User: The target is sulfur relay protein TusB from Vibrio: MLHIIKNETGFKHAQCYLNLHDAIILTQDASYLAGMPLFSEKDNVFVLSEDLQARGLSVESSNNLQVIDFKGFVELTETHENSITWE

The starting minibinder is: SLRRLIDAIKDFLDEIEGEFEYVFNLVSDEEIREIIERLKEIFRRQERRFWRRFRRAAQERPPAEAALAQAGRQNFQPFLDVLENIREYKRRQ

A model of the two together, with the target as the first chain:
Amino acid sequence: MLHIIKNETGFKHAQCYLNLHDAIILTQDASYLAGMPLFSEKDNVFVLSEDLQARGLSVESSNNLQVIDFKGFVELTETHENSITWE
Amino acid sequence: SLRRLIDAIKDFLDEIEGEFEYVFNLVSDEEIREIIERLKEIFRRQERRFWRRFRRAAQERPPAEAALAQAGRQNFQPFLDVLENIREYKRRQ
Repeated sequence: MLHIIKNETGFKHAQCYLNLHDAIILTQDASYLAGMPLFSEKDNVFVLSEDLQARGLSVESSNNLQVIDFKGFVELTETHENSITWE
Repeated sequence: SLRRLIDAIKDFLDEIEGEFEYVFNLVSDEEIREIIERLKEIFRRQERRFWRRFRRAAQERPPAEAALAQAGRQNFQPFLDVLENIREYKRRQ
């Protein structure tokens, strides 16, 4: 399952549906959430570098969070037929 | 009705096709254009899979109209999300 989270409201709606191994991509204003300790129980989190740059944010990749670009976003759409967009 | 649902899904897919064309013509960066073309190939492949699965399900047990409409939009919304982000990136340049 791919979860596309576009902002804080989307994250709040998605919270109880996010499973440990689900792919979770933080896009647009949800990029602000990447630096917060909100995903410690998830192992497959992504944030879009172009959205971080647009907002002046810096986030380091870690064991469970990867900074990806548009190519990575496209690869997520290819590898996950089932997705939900939250906003 | 089932026909109205099919037409609504086709209209949404046509909207996505239009967005592909719009964003492709908006950007001049060759690497980004290649990314858009790759995304369009994935979109076309998933579109064929969706209609194949839809036809198979309709023969065995027609799905509820609301559930099918929701599944159609959810399956294809990511393509608009990627294109939207590319468009926003271009606008900031």

Expert: Every structure and binding outcome here is a computer prediction, not a measurement.

User: Does E88A push the binder's predicted affinity up or down?

Expert: Up, so this mutant becomes the running best. Neither glutamate nor alanine at this helix 3 position keeps in touch with the target, so the contacts don't explain the gain.

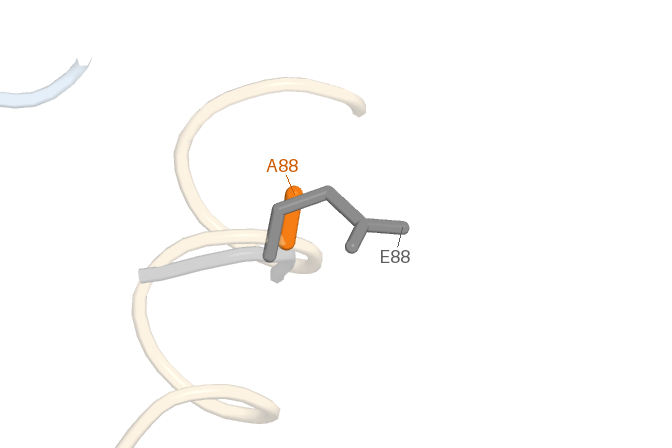
E88A, with the old side chain gray and the new one orange; target residues, blue in other close-ups, are too distant to draw. Each close-up shows one of several predicted models, with close polar atoms joined by dashes; the text counts only contacts that most of the models share.

User: After N75Y, is the binder expected to attach better than before?

Expert: No, less well, and N75 stays. On helix 3, the asparagine grazes target E81 and N82, whereas tyrosine rests against target E81. A bulky ring may suit this polar loop poorly.

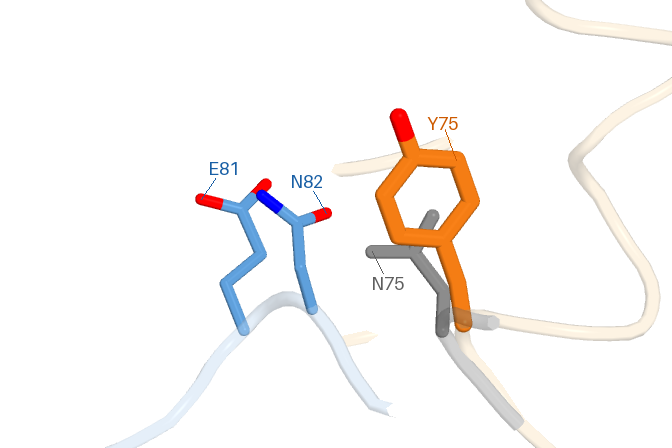
N75Y beside target E81 and N82.

User: Is a mutant with Q46A, R53L, D81A and E84Q predicted to bind more tightly than the running best?

Expert: No, predicted binding is far weaker, and it is dropped. On helix 2, Q46A removes a hydrogen bond to the backbone of target E81, and R53L a salt bridge to its side chain. On helix 3, D81A loses a hydrogen bond to target T85, and E84Q a salt bridge to target K6. Stripping these polar links probably hurts, though no single mutation can be blamed.

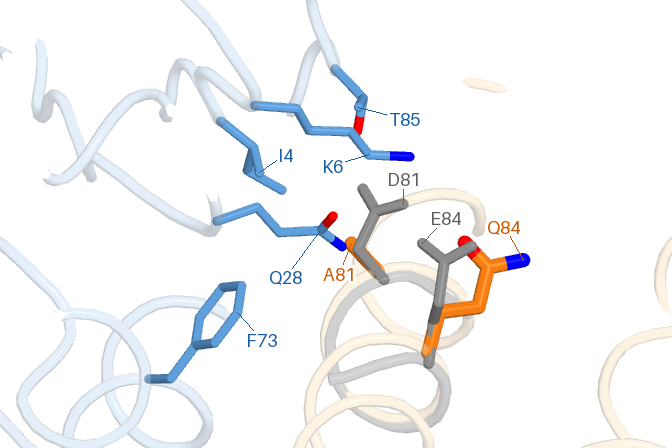
D81A and E84Q with target I4, K6, Q28, F73 and T85.

User: In modelled binding, is combining I42V, A57V, P78Q and N85G an improvement or a regression?

Expert: A large regression, so the set is discarded. Binder V42 still meets target E78, position 57 stays off the interface, and Q78 hydrogen-bonds to target S83, where proline simply rested. G85 gives up asparagine's hydrogen bonds to target Q28 and D51, while binder R45 and R49 lose salt bridges. Which change matters is unclear.

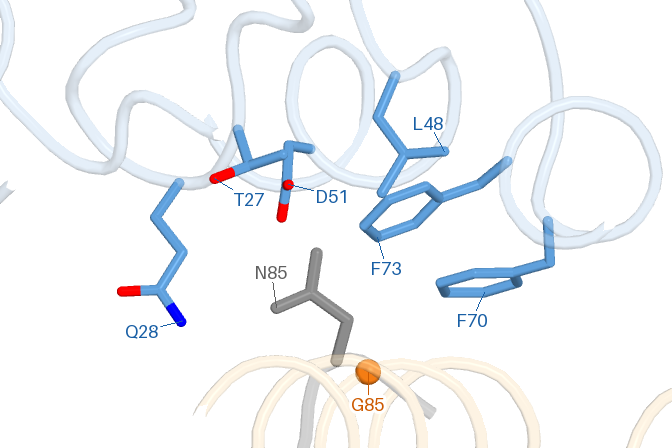
N85G, one of the mutations, near target Q28, L48, D51 and F70.

User: Which way does R53S alone move the computed affinity?

Expert: Sharply down, so R53 stays. The arginine forms a salt bridge with target E81, which short, neutral serine cannot replace. That pairing appears important, and its loss may also have hurt the mutant containing R53L.

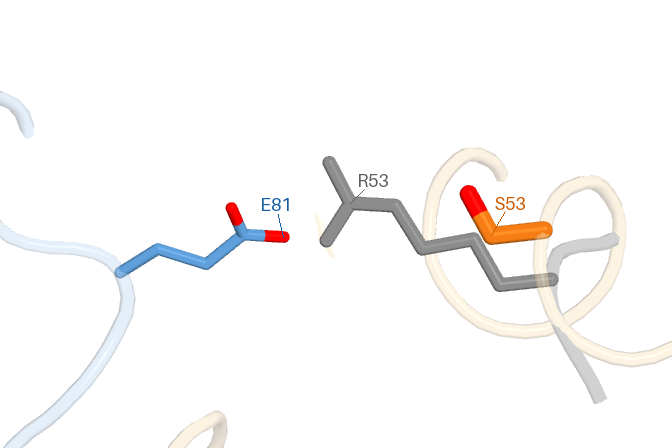
R53S opposite target E81.

User: With N85G by itself, does the modelled binder attach better?

Expert: Yes, it is predicted to attach better, and G85 joins A88 in the running best. Asparagine's hydrogen bonds to target Q28 and D51 and its packing against L48 and F70 give way to a light touch on F70. However, binder Q74 and N75 gain hydrogen bonds to the backbone of target S83. Removing the side chain may let helix 3 settle more favorably.

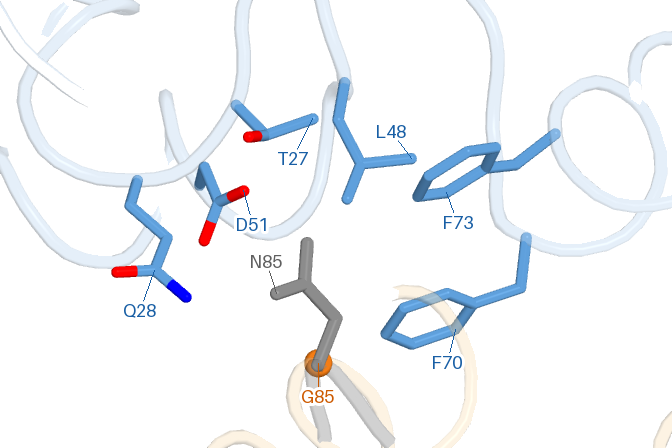
N85G among target T27, Q28, L48, D51, F70 and F73.

User: Is the I32L mutant expected to bind more tightly?

Expert: No, predicted binding is essentially unchanged, and I32 remains. Both side chains only brush target F70 from helix 2, so their shape seems to matter little.

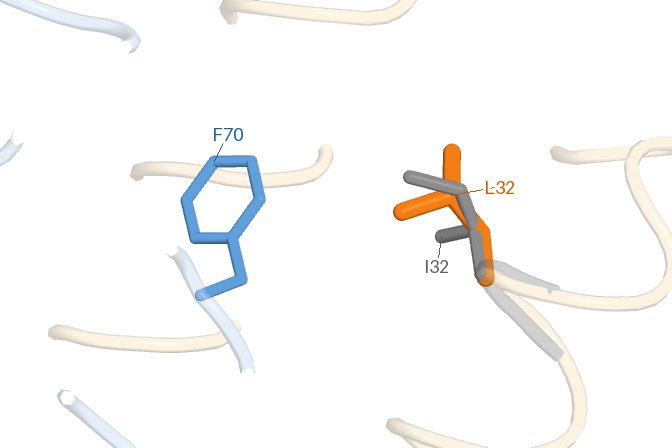
I32L next to target F70.

User: Is D81N a predicted improvement or a regression?

Expert: Neither; it performs on par, and D81 stays. Asparagine keeps the contact with target I4 and the hydrogen bond to T85 but loses the salt bridge to K6, suggesting that the charge is dispensable.

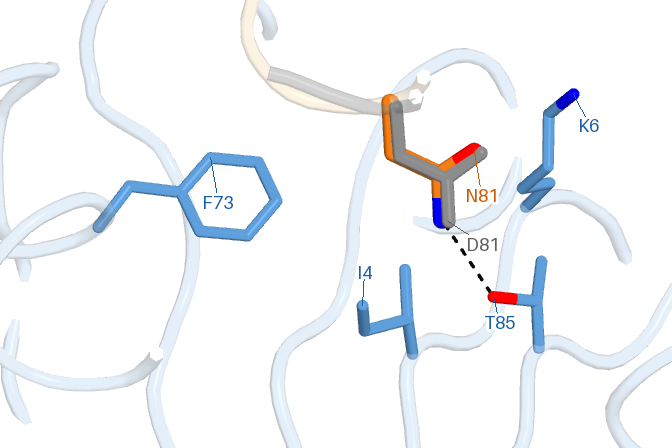
D81N with target I4, K6, F73 and T85.

User: Do E37R, I42V, A57V and A66P together push predicted affinity up or down?

Expert: Neither direction, it seems, and none is kept. Binder positions 37, 57 and 66 have no lasting contact with the target before or after. Valine at 42 preserves isoleucine's contact with target E78 and also meets T77.

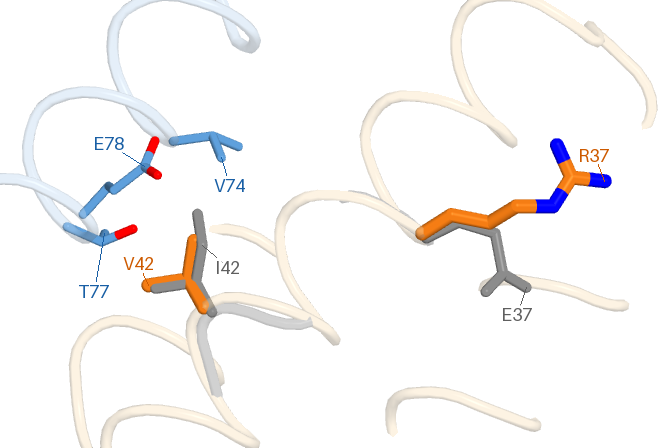
I42V and E37R, with target V74, T77 and E78.

User: After I42R, R53M, E84S and R92S, is the binder expected to attach better?

Expert: No, far less well, so the running best stands. Binder R42 adds hydrogen bonds to target T77, but M53 and S84 lose the salt bridges to target E81 and K6. S92 loses arginine's hold on target A54 and the E50 backbone, and binder L39 parts from target V74. Given the R53S result, R53M is a plausible contributor, though it isn't isolated here.

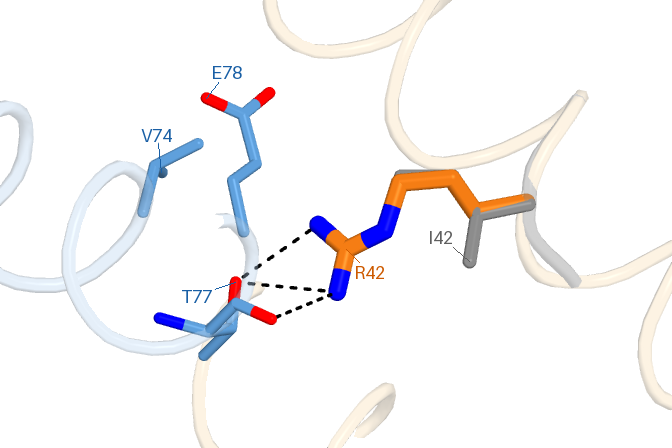
I42R near target V74, T77 and E78, with the old binder overlaid on the new pose.

User: Does the D81E mutant bind more tightly in the predictions?

Expert: No, predicted binding hardly changes, and D81 is retained. The longer glutamate keeps the salt bridge to target K6 and lies against I4 and T85, but drops the hydrogen bond to T85. Together with D81N, this suggests that either polar link can be spared individually.

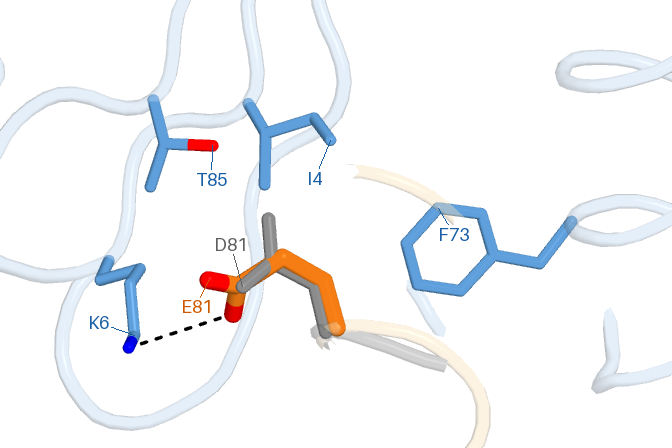
Binder mutation D81E with target I4, K6, F73 and T85.

User: For computed binding, are Q46K, P63E, A71R and P78Q together an improvement or a regression?

Expert: An improvement, and all four enter the running best. Where Q46 leans on target E81, K46 hydrogen-bonds to the backbone of target T77 and H80. Unlike alanine, R71 reaches the target, meeting N82 and hydrogen-bonding to the S83 backbone. Q78 trades proline's contact with target I4 for T77 and S83, while position 63 stays clear. Long side chains reaching backbone oxygens may explain the gain, but the credit belongs to the group.

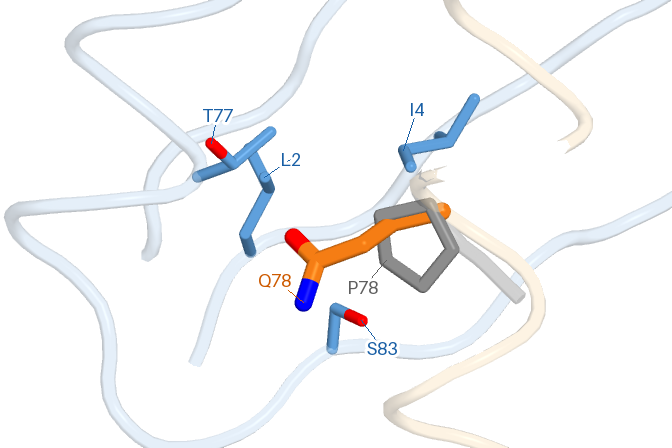
P78Q with target L2, I4, T77 and S83.

User: Does G85P raise or lower the predicted affinity?

Expert: Neither, apparently, so G85 stays. Proline nestles against target L48 and F70, where glycine only skims F70. The added packing may be offset by proline's tendency to strain a helix.

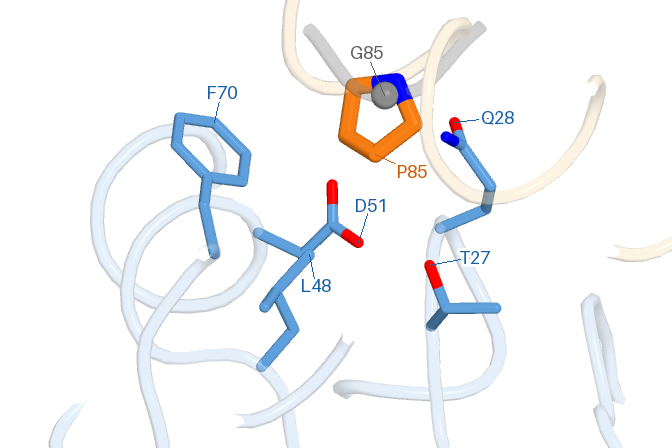
G85P near target Q28, L48, D51 and F70.

User: After Q78N, is attachment predicted to be better?

Expert: No, about as before, and Q78 remains. The shorter amide still meets target T77 and hydrogen-bonds to S83, which glutamine lies against, so either length seems to fit.

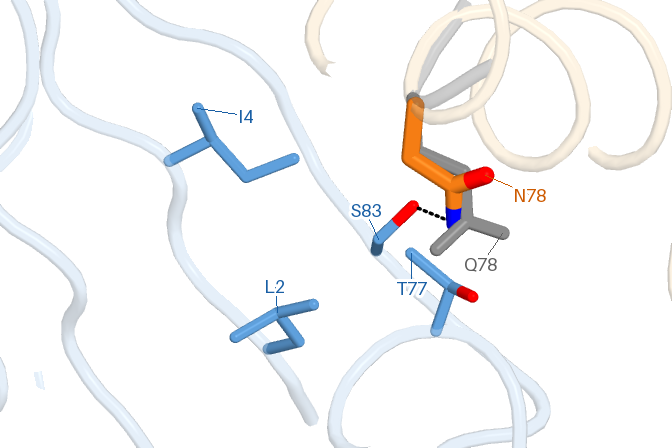
Q78N with target L2, I4, T77 and S83.

User: Is the I42A mutant modelled to bind more tightly than the running best?

Expert: No, modelled binding is much the same, and I42 stays. Isoleucine sits against target E78, while alanine scarcely reaches T77 or E78. Binder R38 gains packing with target E78 and a salt bridge to E75, which might compensate, although it also nears the target's like-charged K71.

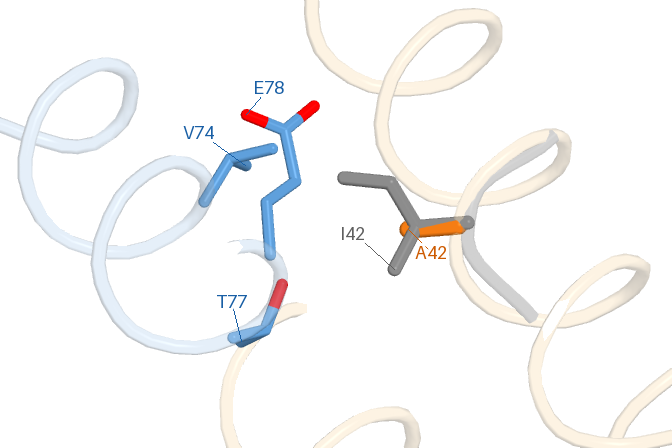
I42A facing target V74, T77 and E78.

User: In predicted binding, is L39H an improvement or a regression?

Expert: A large regression, so L39 stays. This helix 2 leucine lies against target V74, a hydrophobic contact that the more polar histidine probably suits poorly. The mutant cannot be placed reliably on the target, so its contacts are unknown.

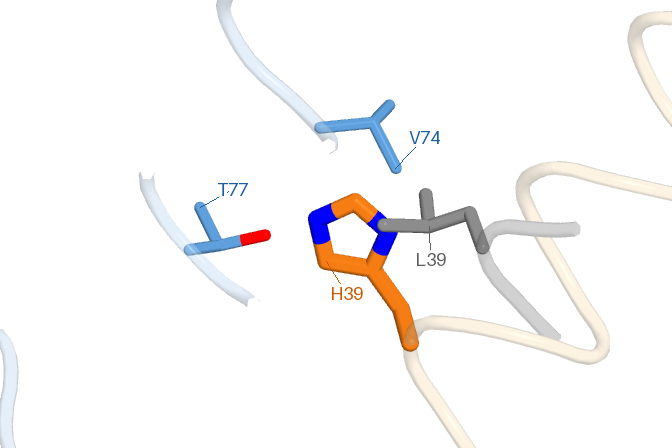
L39H near target V74 and T77.

User: Do L39I, R71M, Q74R and Q78D send the expected affinity up or down?

Expert: Far down, and none is kept. Beforehand, L39 meets target V74, R71 engages target N82 and S83, Q74 grazes target S83 and I84, and Q78 touches target T77 and S83. The mutant's placement is too uncertain to show what replaces these contacts or which mutation is responsible.

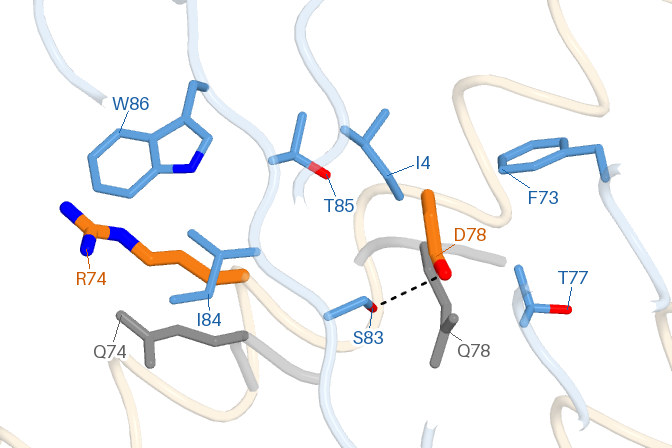
Q78D and Q74R with target residues including I4, T77, S83 and I84.

User: Which design is best overall?

Expert: The one carrying Q46K, P63E, A71R, P78Q, N85G and E88A. It has a confidently modelled interface and is predicted to bind far better than the start.

Its sequence is: SLRRLIDAIKDFLDEIEGEFEYVFNLVSDEEIREIIERLKEIFRRKERRFWRRFRRAAQERPEAEAALAQRGRQNFQQFLDVLEGIRAYKRRQ

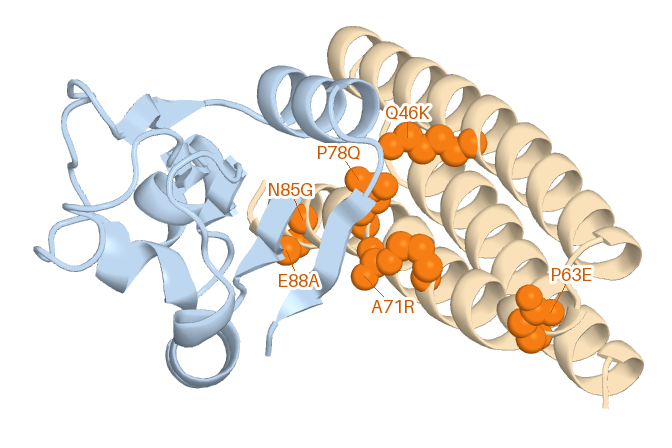
The final complex, with the target pale blue, the binder pale orange and side chains that differ from the start as orange spheres.

User: What does this target want from a binder?

Expert: The predictions most clearly favor leucine at binder 39, against target V74, and arginine at 53, paired with target E81. Binder I35, V82, I86 and Y89 cover the hydrophobic patch around target F70 and F73, and binder R38 and R45 pair with target E78, though no mutant tests these positions.

They also favor hydrogen-bond donors facing the target's backbone at T77, H80 and S83. Binder K46 and R71 supply these, with support only as a group alongside E63 and Q78. At binder 75, asparagine is preferred to tyrosine, and at 85, glycine or proline appears preferable to asparagine. Binder 81 accepts aspartate, glutamate or asparagine, 78 either amide, and 42 a smaller hydrophobic residue. Alanine beats glutamate at 88 for no evident reason.

The predictions argue against histidine at binder 39, losing the arginine at 53, and removing several polar links at once, such as those of binder R53 and E84. They also caution against judging a mutation by its companions, since N85G helps alone despite appearing in a far weaker predicted binder.